Q: The target is bacterial polyhydroxyalkanoic acid synthase: MHIQVPYKHSKDKLDAYNKTKSIITSDYFNQWDVEVEIECAEEHPRIIVQGSGFRLQVNFEETSCEAYLELGLKYKLFQGIIEKKITNELSRKL
The starting nanobody, numbered sequentially like the target: QVQLQESGGGLVQAGGSLRLSCAASGSTSSLRLYGWYRQAPGKQRELVAVIYNTIAKYADSVKGRFTISRDNAKNTVYLQMDSLRPEDTAVYYCNAASGRLSPEEYWGQGTQVTVSS

Predicted starting complex, target first:
């Protein structure tokens, strides 16, 4: 699943990356009782979140953030809810 | 360490109903996502229904006929199966997950449901 979020409040891709990095933390996911591993790579820039049964990769392009979500079987029926939540969070901040 | 035990399976005629139960025991306070899966002979295991808190979702093949519910006080998850069809014949498995990376999820041993035409 692919989500595109144009920047509205970010100067450039590095600014969007730094904002998202400060939001998408292990503490953020812990409030949902979800444990994740997070890889941040400033050189792209890109953030990868890996949890049990899902993987979220966020690529920060020149004018938009491009999020790719892979859901395992246990979460697949929640895809619409999850997609809407990610889109709303990123759109509000970036 | 969580144990899941299914019950309530059996033989039923088409059009009939069954209620499956899945009792969870052990360190259950962190469990968040519960599901029912089924596997017919020679087929891959498929998702039937899931519940997270109060939000339930269903596979298209069972929507409107099956209902998943949870009793937190009893640490038990139910699958009410109505309007059963022969194609619902399968071993039904309970699954529970905490959102942690290890252990990711727990499985029951399964209960057989057989729907005769």
């Amino acid at each position: 699943m692919h989500i595109q979020v144009p920047y509205k409040h970010s100067k450039d891709k590095l600014d969007a990356y730094n904002k998202t990095k400060s939001i998408i933390t292990s503490d953020y996911f812990n409030q949902w009782d979800v444990e994740v591993e997070i890889e941040c790579a400033e050189e792209h820039p890109r953030i990868i979140v890996q949890g049990s049964g899902f993987r979220l990769q966020v690529n920060f392009e020149e004018t938009s953030c491009e999020a790719y979500l892979e859901l395992g079987l246990k979460y697949k029926l929640f895809q619409g809810i999850i997609e809407k939540k990610i889109t709303n969070e990123l759109s509000r901040k970036l | 360490q969580v144990q899941l035990q299914e019950s309530g399976g059996g033989l039923v005629q088409a059009g009939g109903s069954l209620r499956l139960s899945c009792a969870a025991s052990g360190s259950t306070s962190s469990l968040r996502l519960y599901g029912w899966y089924r596997q017919a002979p020679g087929k891959q295991r498929e998702l039937v229904a899931v519940i997270y808190n109060t939000i339930a979702k269903y596979a298209d093949s069972v929507k409107g006929r099956f209902t998943i519910s949870r009793d937190n006080a009893k640490n038990t998850v139910y699958l009410q199966m109505d309007s059963l069809r022969p194609e619902d014949t399968a071993v039904y498995y309970c699954n529970a997950a905490s959102g942690r990376l290890s252990p990711e999820e727990y499985w029951g041993q399964g209960t057989q449901v057989t729907v005769s035409s």
Every structure and binding outcome here is a computational prediction, not a measurement.

The first step is R100T+E105L in the binder's CDR3. R100 grazes the target's E35 and S52, and E105 its K74. Does this improve binding?

A: No, a large regression is predicted, with no reliable placement on the target. Both edits remove a charge near an opposite one, so even these light contacts may matter electrostatically.

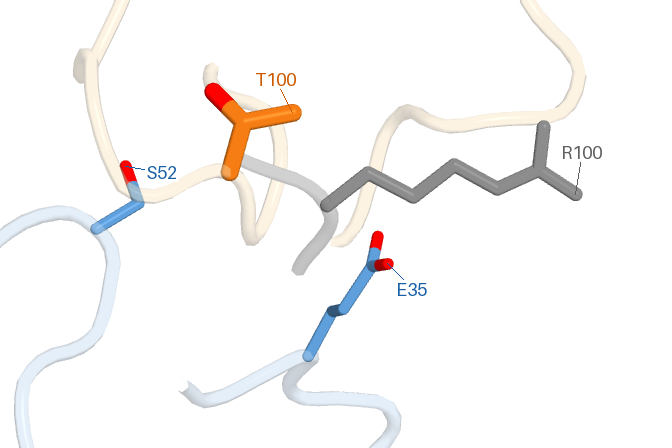
R100T beside target E35 and S52, with the old side chain gray, the new one orange and target residues blue. Only one of the repeated predictions is pictured each time, with dashes for its possible hydrogen bonds; the description keeps to bonds found in a majority of the models.

Q: Next is L33I+S98V+L101F. L33 in CDR1 rests against the target's K74, Y75 and F78. In CDR3, S98 has no steady contact, while L101 lies against target E35, E37 and G51, with a backbone hydrogen bond to E35. Would this make binding worse or better?

A: Much worse, by prediction, and the binding position becomes uncertain. A rigid aromatic ring may not fit the leucine's place, though any of these edits could be responsible.

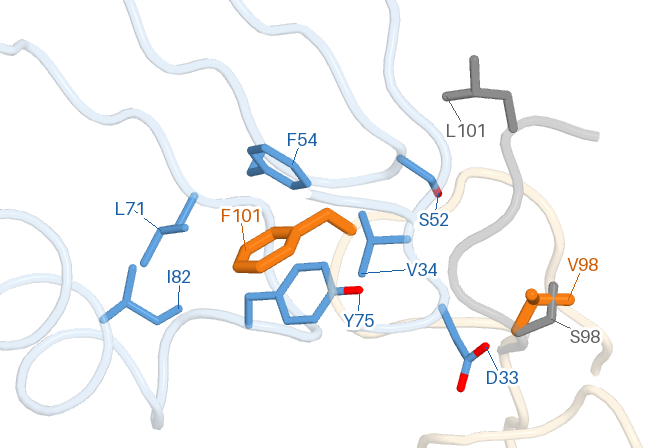
L101F and S98V laid onto the earlier pose, with target residues including V34, S52 and Y75.

Q: L33M+V50T+L101K changes both leucines, plus V50 in CDR2, which touches the target's L77 and F78. Would it bind better or worse than the parent sequence, the best so far?

A: Far worse, as modelled, with no trustworthy complex. Threonine and lysine bring polarity where nonpolar side chains meet the target, which may be costly.

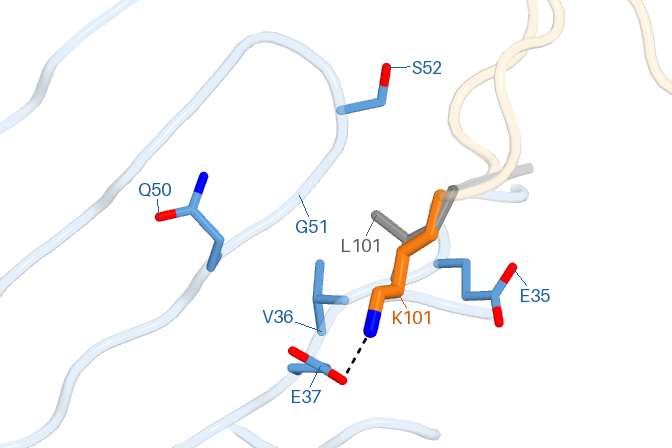
L101K near target E35, E37 and G51.

Q: Is I55Y+G99S worth pursuing? I55 in CDR2 contacts the target's F78, and G99 in CDR3 hydrogen-bonds backbone to backbone with its E35.

A: No, it is expected to bind worse, and its placement is unclear. Glycine may let the backbones approach closely, so even serine could interfere.

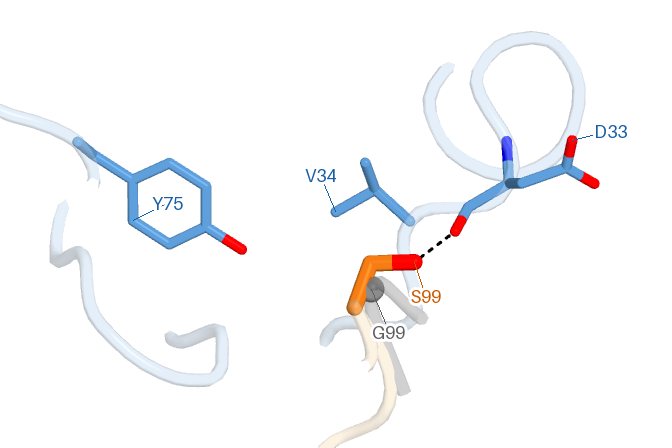
G99S near target D33, V34 and Y75.

Q: R100L+E105D returns to the binder residues skirting target E35, S52 and K74. Is it an improvement?

A: No, the prediction is a steep drop, without a dependable pose. Position 105 stays acidic this time, which points tentatively to losing arginine near the target's E35.

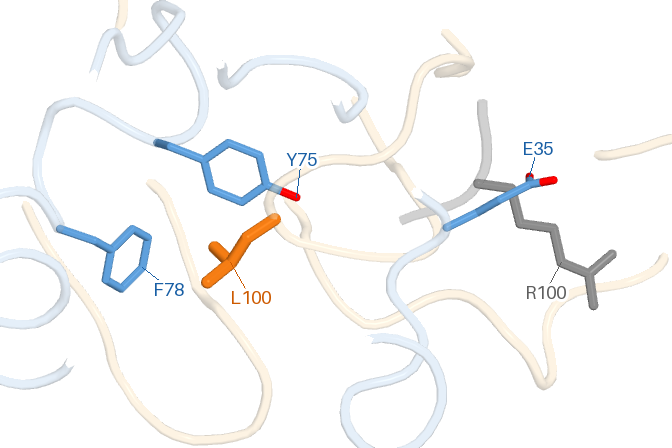
R100L laid onto the earlier pose, with target E35, Y75 and F78.

Q: V50F+G99H+E104S alters the contact with target L77 and F78, the glycine paired with its E35, and CDR3's E104, which hydrogen-bonds to its S52. Would binding be worse or better?

A: Predicted binding is much worse, and no clear arrangement emerges. The added rings may crowd the interface, while serine may be too short to keep the glutamate's bond.

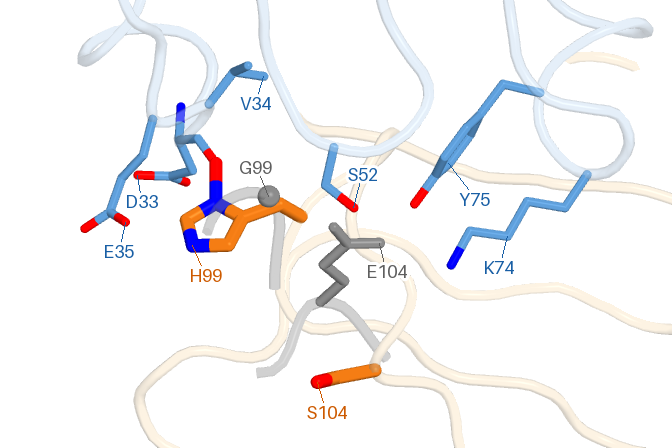
G99H and E104S with target residues including E35, S52 and K74.

Q: How does R32E+Y58K+S102D compare with the parent sequence? R32 in CDR1 forms a salt bridge with the target's D33, Y58 in CDR2 brushes its L77, and S102 in CDR3 has no lasting contact.

A: It is computed to be far worse, with its position unresolved. Glutamate facing the target's D33 would turn attraction into repulsion, a plausible contributor.

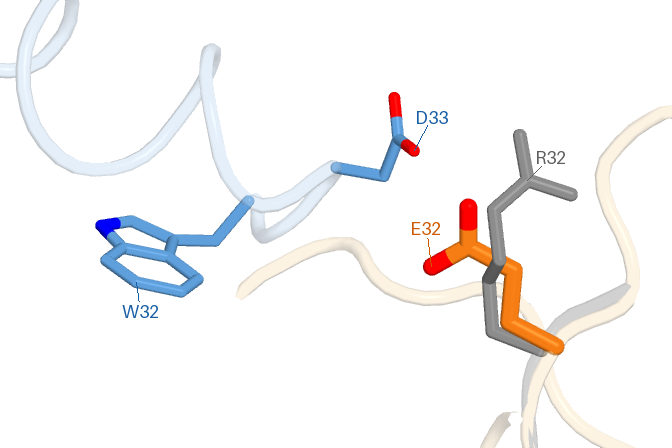
R32E laid onto the earlier pose, beside target W32 and D33.

Q: V50L+G99Q+E104D revisits the binder's contacts with target L77, F78, E35 and S52. Is it worth pursuing?

A: No, weaker binding is predicted, and the pose is unreliable. Two edits are conservative, so suspicion falls on replacing G99, though aspartate's shorter reach could also matter.

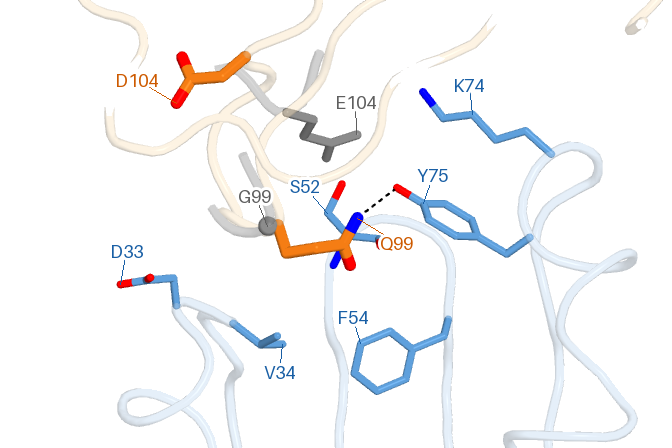
G99Q and E104D with target residues including V34, S52 and Y75.

Q: In I55W+A97Y+S98H, I55 starts against the target's F78, CDR3's A97 just reaches its K74, and S98 has no regular partner. Does this improve binding?

A: No, the modelled regression is large, with no credible placement. All three side chains become bulky rings, perhaps more than this surface or the loops can accommodate.

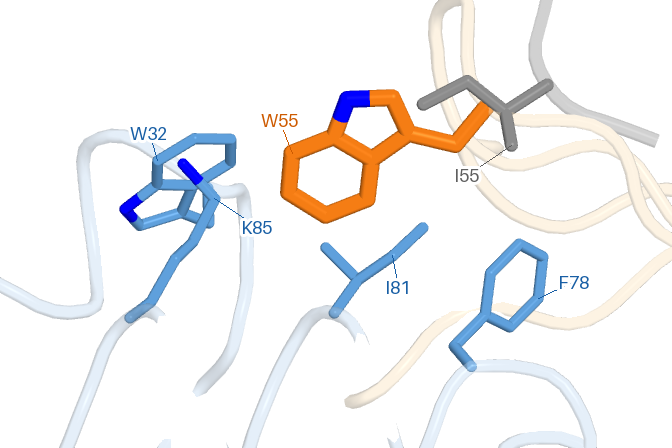
I55W near target W32, F78, I81 and K85.

Q: Y52F+K57Q is in CDR2, where Y52 touches the target's F78 and K57 lies along its L77 and F78. Would binding get worse or better?

A: Better, by prediction, so this becomes the parent sequence. F52 keeps target F78 and adds W32 and V34, while Q57 keeps its contacts and adds target I81. Shedding a hydroxyl and a charge probably suits this hydrophobic patch, though the edits' shares cannot be separated.

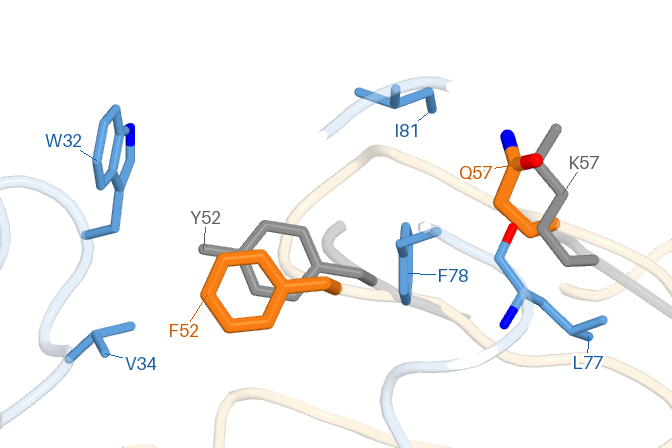
K57Q and Y52F with target W32, V34, L77, F78 and I81.

Q: R32L+A59S changes the arginine bridging to target D33 and a CDR2 alanine grazing target L77. Is it better or worse than the new parent sequence?

A: Worse, as computed. L32 still touches target D33 but cannot form a salt bridge, S59 remains marginal, and F52 loses target W32 and V34. The missing charge pair is a likely cause, consistent with the step containing R32E.

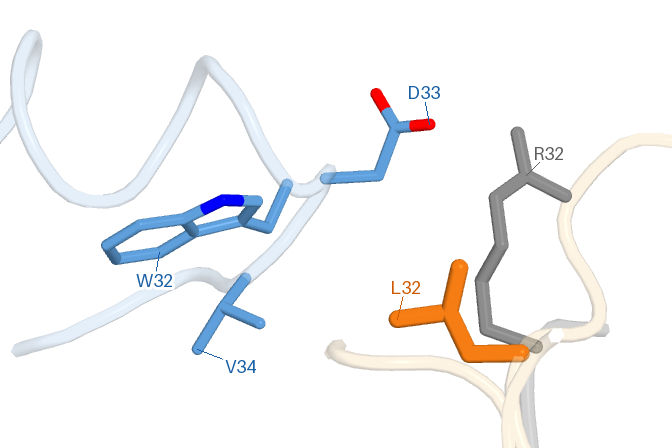
R32L beside target W32, D33 and V34.

Q: Is L33I+V50K+P103N worth pursuing? L33 meets the target's K74, Y75 and F78, V50 meets its L77 and F78, and P103 in CDR3 has no steady contact.

A: Yes, it is predicted to bind far better and becomes the parent sequence. N103 hydrogen-bonds to target S52 and K74. K50 keeps L77 and F78, presumably through its long carbon chain, and I33 keeps K74 and Y75 but loses F78.

Elsewhere, the binder's S98 gains a backbone hydrogen bond to target K74, framework L47 reaches K76, and F52 trades W32 and V34 for Y75. The new polar bonds plausibly drive the gain. L33I also appeared in a losing variant, so its companions evidently matter.

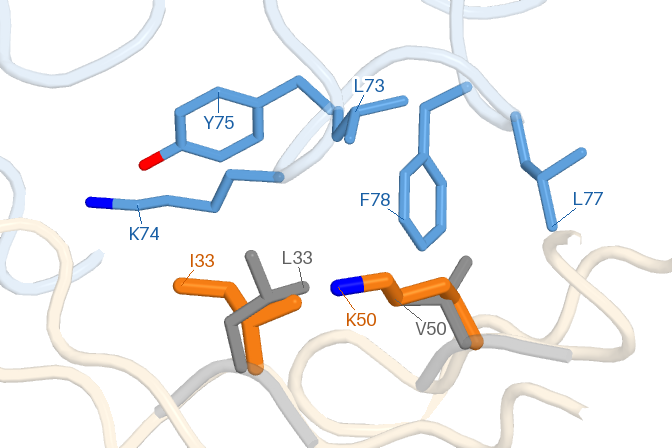
V50K and L33I with target L73, K74, Y75, L77 and F78.

Q: Y58K+S98G changes the tyrosine brushing target L77 and the serine now bonded to target K74. Is it an improvement?

A: No, a large loss is expected, with no settled pose. Glycine beside G99 may leave CDR3 too flexible, though Y58K was also in an earlier losing variant.

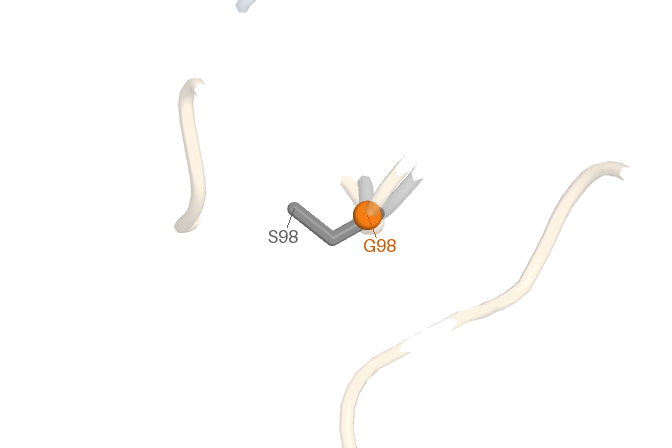
S98G laid onto the earlier pose, with no target residue close enough to draw.

Q: Next is L101P+N103S. L101 bonds through its backbone to target E35 and lies against E35, V36, E37 and G51; N103 bonds to target S52 and K74. Worse or better?

A: Much worse in the prediction, which cannot place the binder reliably. Proline lacks a backbone NH and constrains the loop, and serine has less reach than asparagine, so both anchors may suffer.

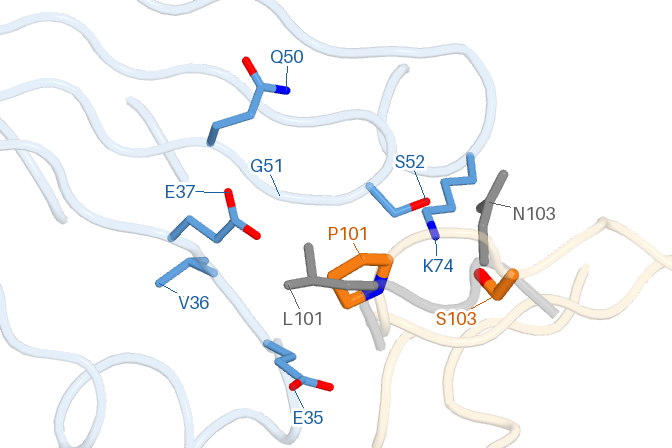
L101P and N103S with target residues including E35, S52 and K74.

Q: Would Y58N+A97L bind better or worse than the parent sequence? Y58 skims the target's L77, and A97 now rests against its K74.

A: Worse, as modelled. Both contacts persist, the binder's K50 gains hydrogen bonds to the backbone of target L73 and K74, and F52 regains V34. However, L47 loses target K76, R100 loses its close fit against E35, and L101 loses V36. The larger leucine may displace CDR3, outweighing the added bonds.

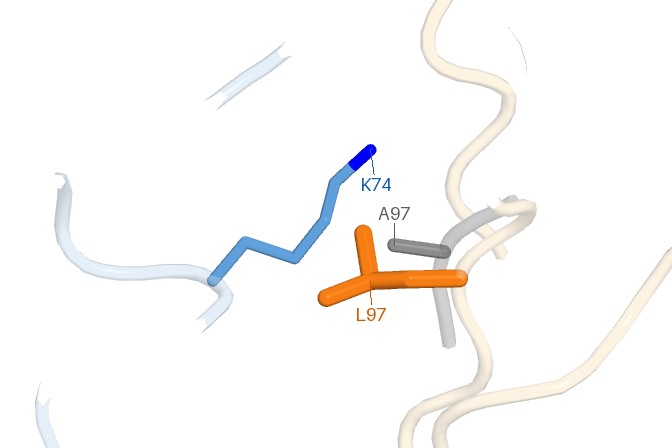
A97L beside target K74.

Q: T28I+Y34V changes CDR1 residues with no steady target contact. Is it worth pursuing?

A: Yes, better binding is predicted, making it the parent sequence. Neither new residue holds a contact, but K50 gains hydrogen bonds to the backbone of target L73 and K74, and F52 reaches V34, while A97 loses K74. The effect seems indirect, perhaps through loop positioning; the contacts do not show how.

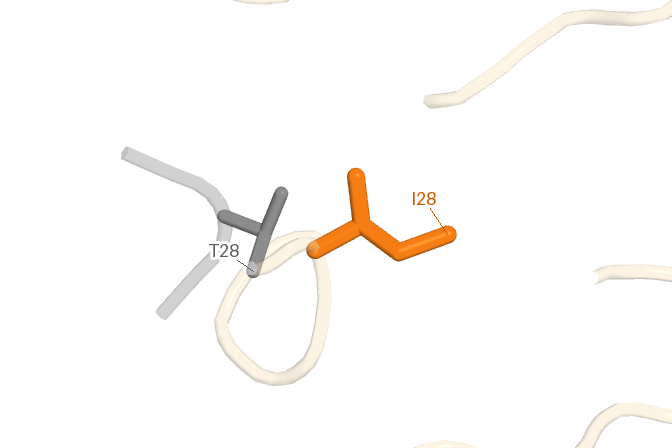
T28I, with no target residue close enough to draw.

Q: Does Q57A+R100N improve binding? Q57 contacts the target's L77, F78 and I81, and R100 now forms salt bridges with its D33 and E35.

A: No, the computed result is a regression. A57 keeps target L77 and F78 but loses I81, and N100 only grazes D33, E35 and S52. Shorter side chains and the lost positive charge probably explain it, in keeping with the other R100 replacements.

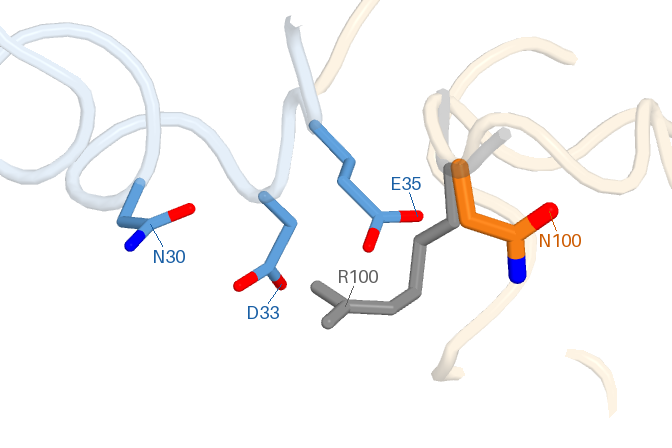
R100N near target N30, D33 and E35.

Q: Consider K50I+Q57L+L101N. K50 bonds to the backbone of target L73 and K74, both K50 and Q57 touch its L77 and F78, Q57 reaches I81, and L101 covers E35 to E37 and G51. Would binding be worse or better?

A: Far worse, by prediction, with no convincing complex. Isoleucine cannot make lysine's side-chain hydrogen bonds, and asparagine gives up leucine's nonpolar surface; either could hurt.

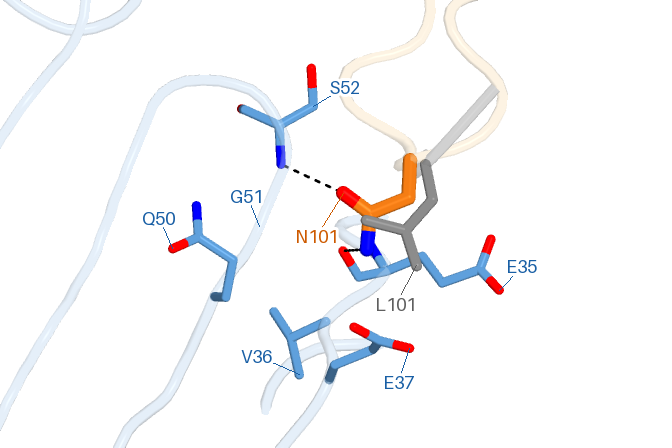
L101N near target E35, V36, E37 and G51.

Q: S30N+I33S+K50Y changes that same lysine, along with CDR1's S30, which grazes target D33, and I33, which meets target K74 and Y75. Is it better or worse than the parent sequence?

A: It is expected to be much worse, and its pose is uncertain. Serine offers little surface to the target's Y75, and a rigid tyrosine probably cannot reproduce lysine's reach to the target backbone.

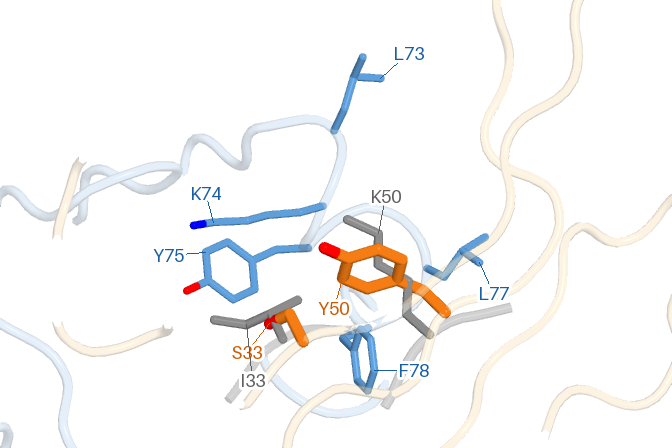
K50Y and I33S with target L73, K74, Y75, L77 and F78.

Q: Which design is best overall?

A: The one carrying T28I+L33I+Y34V+V50K+Y52F+K57Q+P103N, with a confidently modelled interface and far better predicted binding than the start: QVQLQESGGGLVQAGGSLRLSCAASGSISSLRIVGWYRQAPGKQRELVAKIFNTIAQYADSVKGRFTISRDNAKNTVYLQMDSLRPEDTAVYYCNAASGRLSNEEYWGQGTQVTVSS

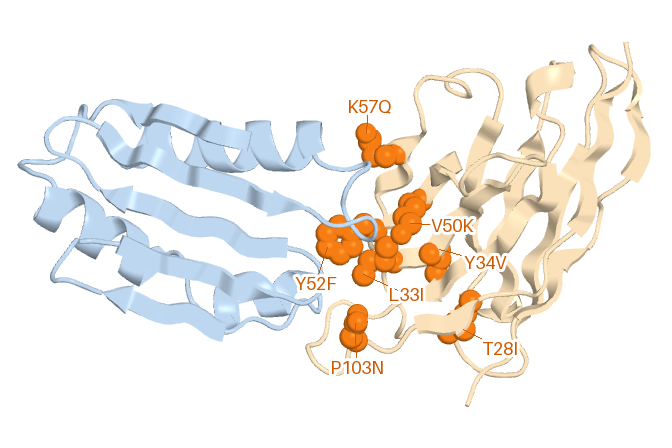
The whole final complex, target pale blue and binder pale orange, with side chains that differ from the start as orange spheres.

Q: What does this target want from a binder?

A: The predictions favor nonpolar contact along the target's L73 to I81, supplied by the binder's I33, L47 and aromatic F52, and by the long side chains of K50 and Q57. Lysine at 50 also hydrogen-bonds to the target backbone there. For the target's acidic D33 and E35, they favor arginines at binder positions 32 and 100.

In CDR3, they favor glycine at 99 and leucine at 101, both bonded through their backbones to target E35, with S98 bonding to target K74 and asparagine at 103 linking target S52 and K74. In CDR2, N53 adds a bond to the backbone of target W32.

They disfavor removing either arginine, replacing G99, L101 or K50, and adding bulk at binder positions 55 or 97 to 99. Every step combines edits, so these preferences are inferred from combinations, and residues away from the target can matter too.